# Mutating a minibinder against a Pvc16 N-terminal domain-containing protein

The target is a Pvc16 N-terminal domain-containing protein from Burkholderiales.

Target sequence: MASSSVIADVSLTLEAVLTRAFSTLQPGPPVAQVHDLQGAISTAPARMTIFLFEVVEDASVRNRAPLREVAPPNLNLRKPQVPLVLRYLMTPWGGDRATEHQILGRALQTLHDDAILSGPQLLGGLAGTNEAIKLKLAPLTLEEHTRVWHAVQRNYRLSVVYDARVVRIDSDDVTPRPPVVSRTLGTSIGSGA

Starting binder sequence: HDPLDELEPVERLIYERVIRGLRRVMARLGLGSQEAVEKAVRKYIARMSPERRERILRVLRRD

Modelled complex:
Amino acid sequence: MASSSVIADVSLTLEAVLTRAFSTLQPGPPVAQVHDLQGAISTAPARMTIFLFEVVEDASVRNRAPLREVAPPNLNLRKPQVPLVLRYLMTPWGGDRATEHQILGRALQTLHDDAILSGPQLLGGLAGTNEAIKLKLAPLTLEEHTRVWHAVQRNYRLSVVYDARVVRIDSDDVTPRPPVVSRTLGTSIGSGA
Amino acid sequence: HDPLDELEPVERLIYERVIRGLRRVMARLGLGSQEAVEKAVRKYIARMSPERRERILRVLRRD
Repeated sequence: MASSSVIADVSLTLEAVLTRAFSTLQPGPPVAQVHDLQGAISTAPARMTIFLFEVVEDASVRNRAPLREVAPPNLNLRKPQVPLVLRYLMTPWGGDRATEHQILGRALQTLHDDAILSGPQLLGGLAGTNEAIKLKLAPLTLEEHTRVWHAVQRNYRLSVVYDARVVRIDSDDVTPRPPVVSRTLGTSIGSGA
Repeated sequence: HDPLDELEPVERLIYERVIRGLRRVMARLGLGSQEAVEKAVRKYIARMSPERRERILRVLRRD
């Protein structure tokens, strides 16, 4: 069920994360908005549009043998990674070029600083899961950029493209404890063999 | 014989690159029933105009 809504959940998560990041900009903080780039786009307030224009299978996951989860005797069961990449065109709309550059710069800083979105940042069916959103600036060719703008029937605007991947955060850094478990708040770790 | 003929250019881009991509991935996960795909697509397009949503869903149901 959560996997069937993953596109919407990632898009809304990005909208929320960027809107929060913009809240410190002045004057009149910009918002982020999931948008199909059709119709009038308001600049009151200024905004960054988030347009999903492609969903593809993650080729790196396709080349791996699928993980087979068996109900092990410990916690932290692993589930297969969702093998998709979501491509977003992110465009600032500020009414003037300086505002657009400010919005774009803040977005780049935020997504660079928050390259992995997880835990409380996640919305919808992603909330409360062991999944995370990994973001990477996408190196599109000029031809690819131009085709997207042509399809939306707008002149090219300053914009960036990000790839979003939904990955599993395994709890492997939390080693399963032996069946005899003693919860100690101190620093006592493992009994030597 | 292009099943996407009724779609506007942005809708065609979205359908070819997003919706068919999503269907393919969902099928690989064993979640590719028409009902499941339509439910996911409805969430994705929810903020689009009613006319755009209807065109997309009409194409999805016959594609």

All structures and binding effects here are model predictions, and experiments might show something different.

(1) V10A+L22D+R28K makes the binder far less likely to bind, by the model. In the starting design, all three residues lie on the binder's first helix: Val10 rests against target Gln38, Phe51 and Val152, Leu22 meets target Ile7, and Arg28 forms a salt bridge with target Glu57. The variant cannot be placed reliably on the target. Lysine keeps the positive charge, so the smaller alanine and the aspartate facing a nonpolar residue are the likelier causes.

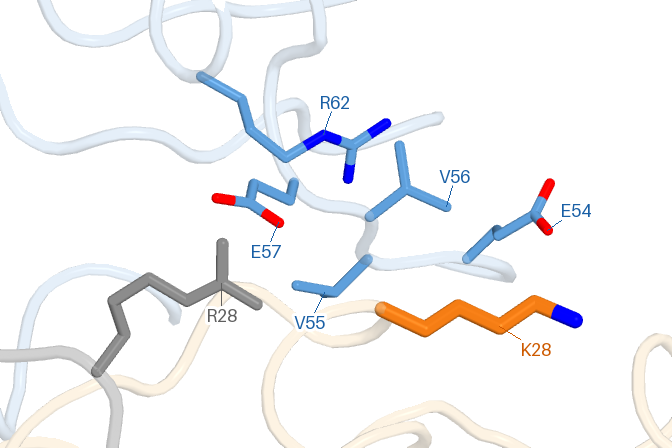
R28K is overlaid on the earlier pose, with the old side chain gray, the new one orange, and target residues, including Glu57 and Arg62, blue. Here and below, any dashes link polar atoms that lie close in one sampled model; the discussion ignores those that don't recur across predictions.

(2) With V10I alone, the model rates binding less likely. Isoleucine still touches target Gln38, Phe51 and Val152, but the backbone hydrogen bond to target Ala151 disappears. The extra carbon finds no new partner and may nudge the helix out of position.

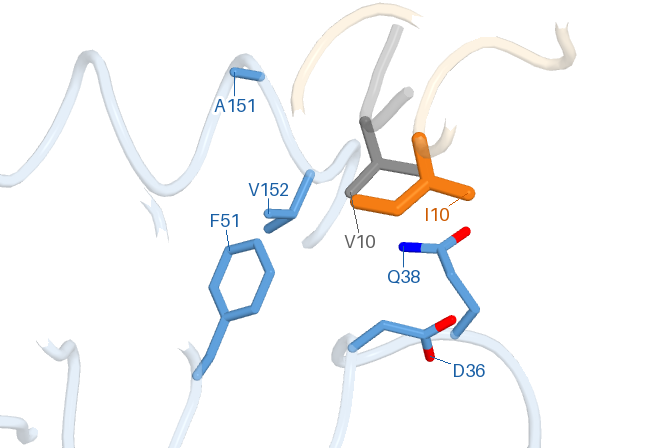
V10I is shown with target Gln38, Phe51, Ala151 and Val152.

(3) The I14Q variant is predicted to be much less likely to bind. Binder Ile14, on the first helix, lies against target Phe51, and with glutamine there no dependable binding arrangement emerges. A polar amide is probably poor cover for this hydrophobic ring.

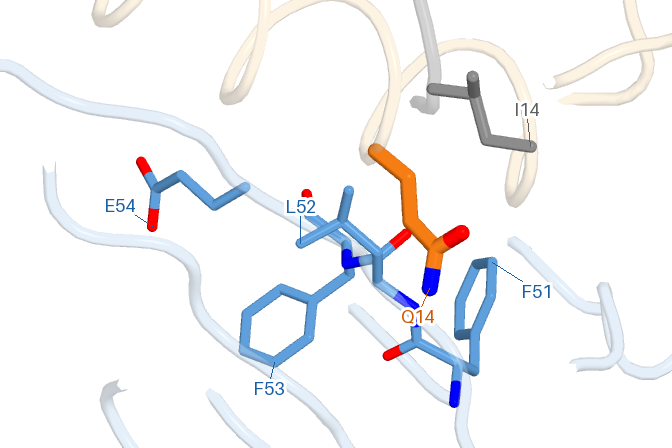
I14Q is overlaid on the earlier pose beside target Phe51, Leu52, Phe53 and Glu54.

(4) L13A leaves the binder far less likely to bind in the model. Binder Leu13 reaches from the first helix to target Phe51 and Ala151, whereas the variant has no well-defined position on the target. Alanine is also nonpolar, so the result suggests that this site needs bulk as well.

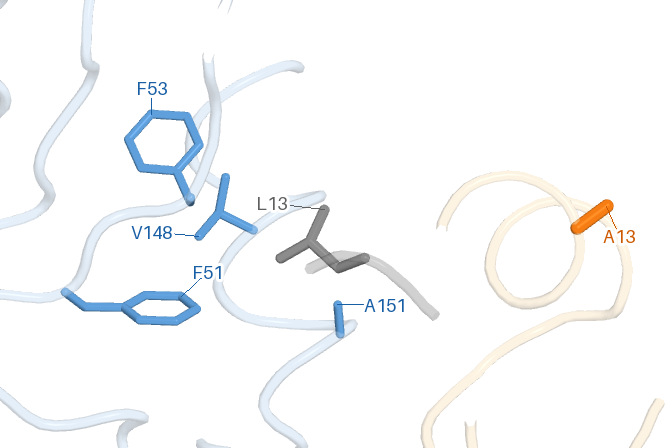
L13A is superimposed on the earlier pose near target Phe51, Phe53, Val148 and Ala151.

(5) For R17Q+L22Q+M26A, predicted binding becomes much less likely. In the working design, binder Arg17 makes a salt bridge with target Glu54 and a backbone hydrogen bond with target Val55, while binder Met26, further along the first helix, has no consistent partner. The variant's placement is uncertain. Losing the charge or putting an amide against target Ile7 could each be responsible.

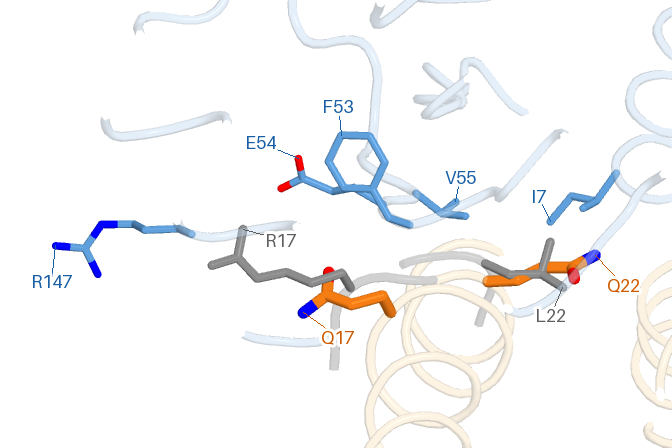
R17Q and L22Q appear with target Ile7, Glu54, Val55 and Arg147.

(6) By the model, L13E+L22E+L29A is far less likely to bind. These first-helix leucines cover nonpolar surface: position 13 meets target Phe51 and Ala151, position 22 target Ile7, and position 29 target Pro83. No convincing complex forms without them. Burying carboxylates without a countercharge is costly, which plausibly adds to the effect of shortening residue 29.

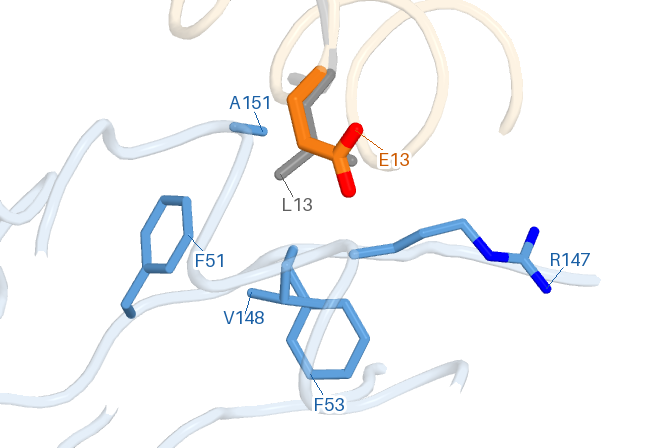
L13E is laid over the earlier pose among target Phe51, Phe53, Arg147 and Ala151.

(7) L22N by itself makes binding far less likely, according to the model. Asparagine is close to leucine in size but polar, and the variant has no reliable fit. This single change suggests that the position facing target Ile7 needs a hydrophobic side chain, and that even uncharged polarity is costly.

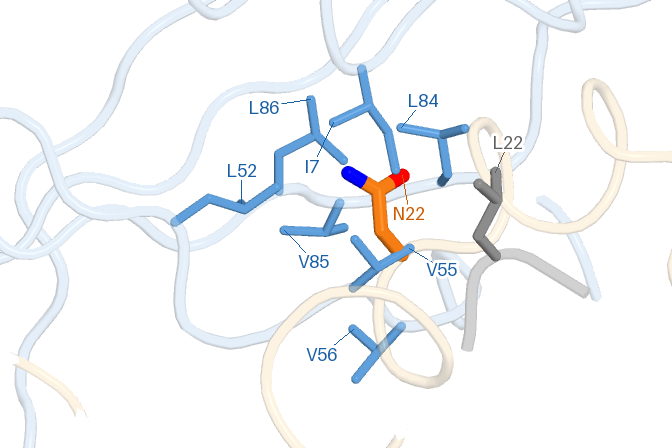
L22N is overlaid on the earlier pose near target Ile7, Leu52, Val55 and Leu84.

(8) The model finds V10L+L13I+G21W much less likely to bind. Two mutations reshape the side chains around target Phe51, and the third puts a large ring where binder Gly21 only grazes target Val55. Crowding along the first helix is plausible, but without a trustworthy complex the cause cannot be assigned. The starting sequence remains the working design.

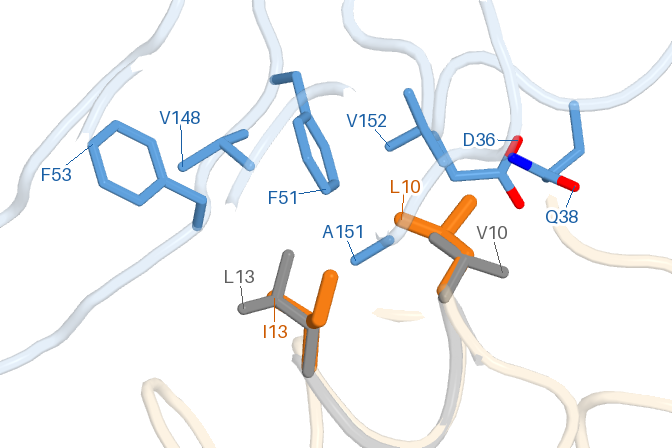
V10L and L13I are superimposed on the earlier pose with target Gln38, Phe51, Ala151 and Val152.

(9) M26S is more likely to bind, by the model, and becomes the working design. Neither methionine nor serine at this first-helix position keeps a contact with the target, so the contacts do not explain the gain.

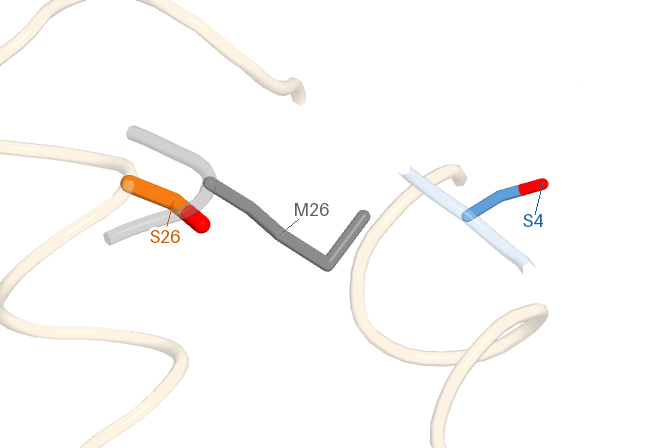
M26S is shown with target Ser4.

(10) Adding L13F+A36H+R47F makes predicted binding more likely, and all three mutations are carried forward. Binder Phe13 retains target Phe51 and Ala151 and also reaches target Phe53 and Val148. On the binder's second helix, His36 settles against target Ser4, which alanine only brushed. Loop residue 47 trades a salt bridge with target Glu15 for packing against target Val34, His35 and Asp36. Together, the larger contact surfaces may outweigh that bridge and two lost hydrogen bonds, from binder Val10 and Tyr44 to the backbone of target Ala151 and Leu52, respectively.

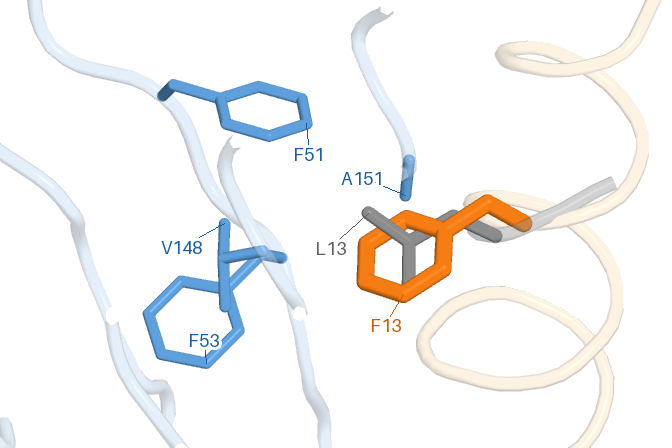
L13F appears among target Phe51, Phe53, Val148 and Ala151.

(11) V18A+R28V+H36T is far less likely to bind than the working design, by the model. Binder Val18, midway along the first helix, spans target Leu52 through Val55, while alanine reaches only Glu54 in that strand. Binder Val28 loses the salt bridge to target Glu57, and binder Thr36 scarcely meets target Ser4. Binder Phe13 also leaves target Phe51, although binder Tyr44 regains its hydrogen bond. The decline probably reflects several losses together.

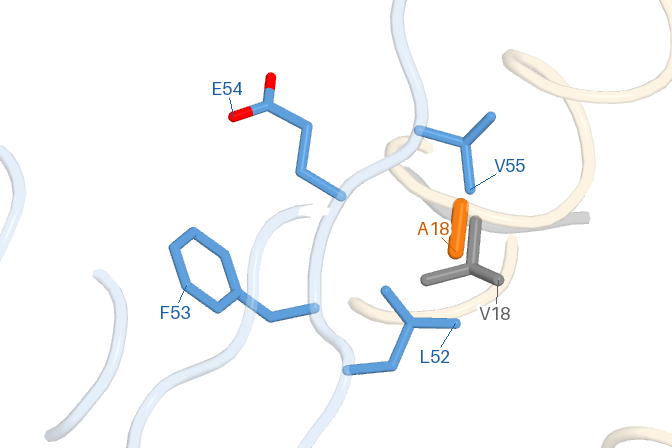
V18A is shown against target Leu52, Phe53, Glu54 and Val55.

(12) With A46G, the model considers binding about as likely as before. Neither residue at this second-helix position steadily engages the target, which may explain the indifference. The working design keeps alanine.

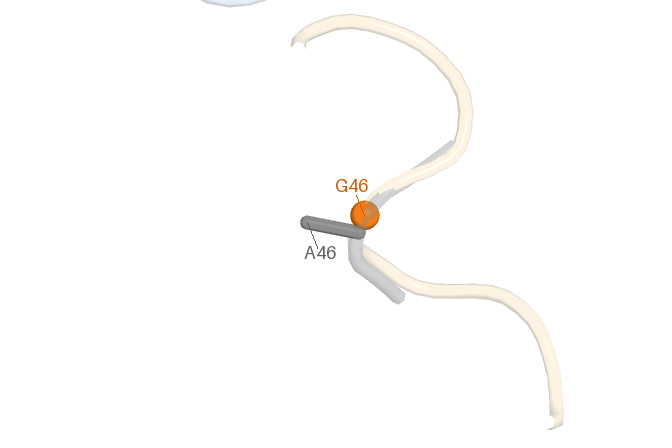
A46G is shown with no target residue near enough to draw.

(13) V10L+F13N+L29R comes out much less likely to bind in the prediction. It enlarges the side chain beside target Gln38, removes the ring lying against target Phe51 and Phe53, and brings a charge toward target Pro83. The variant finds no settled position. Given L13A, losing hydrophobic bulk at position 13 is a reasonable suspect, though it is not isolated here.

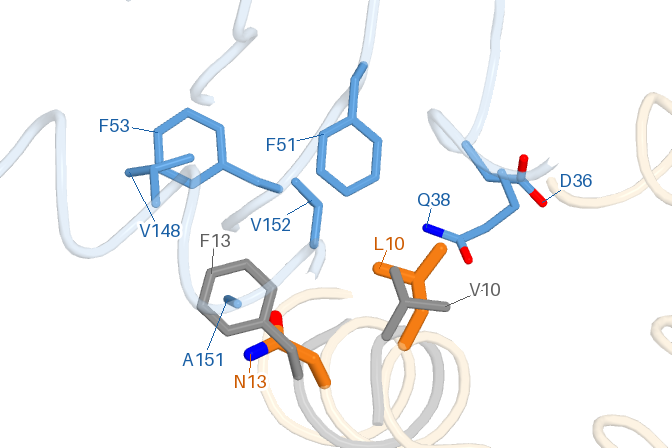
V10L and F13N appear with target Gln38, Phe51, Phe53 and Ala151.

(14) I14M+H36F+K43L leaves the modelled likelihood of binding about the same and is not kept. Binder Met14 still covers target Phe51. On the binder's second helix, Phe36 touches target Ser3 as well as Ser4, and Leu43 meets target Ser5 as lysine did. Binder Leu22 and Val25 pick up target Leu84 and Val56, respectively, so added contacts alone need not improve a prediction.

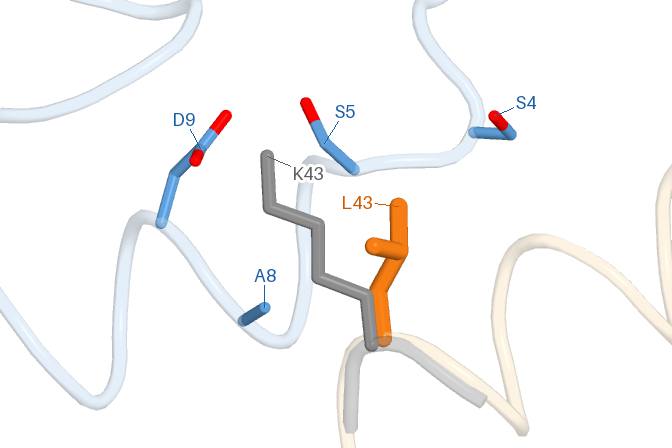
K43L is shown near target Ser4, Ser5, Ala8 and Asp9.

(15) The model judges E8S+P9V+L29Y more likely to bind, and this variant becomes the working design. Binder Tyr29 keeps leucine's contact with target Pro83 while also lying against target Glu57 and hydrogen bonding to it. A ring with a hydroxyl seems well suited to this partly nonpolar, partly charged patch. Binder loop residue Ser8 now skims target Gln38, and binder Val9 touches target Gln153 as proline did. Binder Val10, Leu22 and Val25 gain target Gln153, Leu84 and Val56, respectively. Binder Arg17 no longer sits near the like-charged target Arg147, while binder Arg28 loses its packing against target Glu57 but keeps the salt bridge. The credit belongs to the mutations as a group.

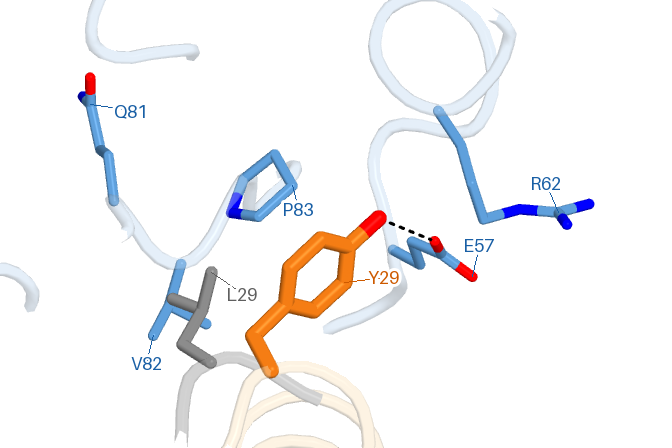
L29Y appears beside target Glu57, Arg62, Val82 and Pro83.

(16) G21P+Y29L+K43E is less likely to bind, by the model. Returning to leucine at position 29 preserves contact with target Pro83 but gives up target Glu57. Binder Pro21 presses against target Val55, which glycine only grazed, and binder Glu43 still meets target Ser5. Binder Val25 exchanges target Val56 for Pro83, while binder Arg17 and Leu22 lose packing with target Glu54 and Leu84. Proline lacks a backbone hydrogen-bond donor and may distort the first helix, but its effect cannot be separated from the others.

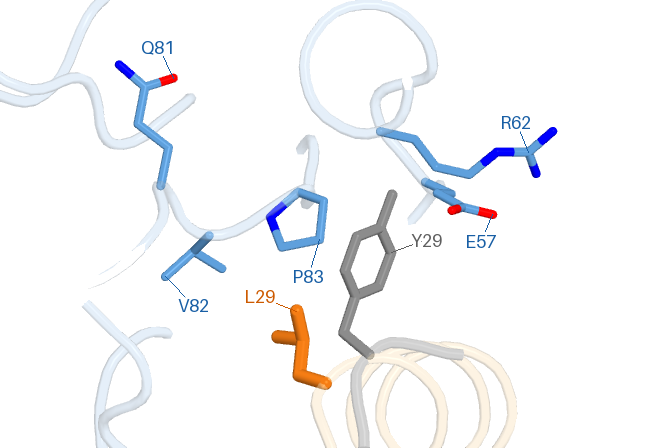
Y29L appears beside target Glu57, Arg62, Val82 and Pro83.

The best design is variant 15, which carries E8S+P9V+L13F+M26S+L29Y+A36H+R47F. By the model, it is far more likely to bind than the starting design, and its interface is predicted with confidence.

Final binder sequence: HDPLDELSVVERFIYERVIRGLRRVSARYGLGSQEHVEKAVRKYIAFMSPERRERILRVLRRD

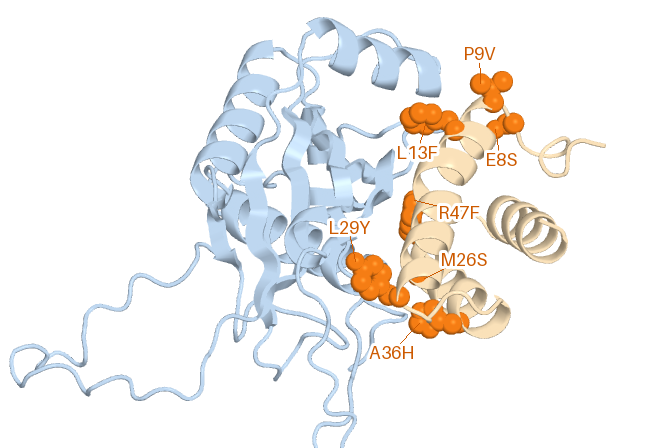
The final complex shows the target in pale blue and the binder in pale orange, with side chains that differ from the start as orange spheres.

Against this target, the predictions favor a helix whose hydrophobic face runs along the strand from target Phe51 to Glu57. Single mutations give the clearest guidance: binder position 13 needs nonpolar bulk beside target Phe51, positions 14 and 22 need hydrophobic side chains for target Phe51 and Ile7, and position 10 prefers valine to isoleucine. Serine is favored over methionine at 26, for reasons the contacts leave open.

Combined mutations give more tentative support to phenylalanine at 13, valine at 18, arginines at 17 and 28 opposite target Glu54 and Glu57, and tyrosine at 29. The same holds for binder His36 and Phe47, which add packing outside the first helix. The predictions argue against polar or charged residues at 13, 14 and 22 and against shrinking position 13. Less certainly, they also discourage shrinking position 18, removing the first helix's salt bridges, or placing tryptophan or proline at 21.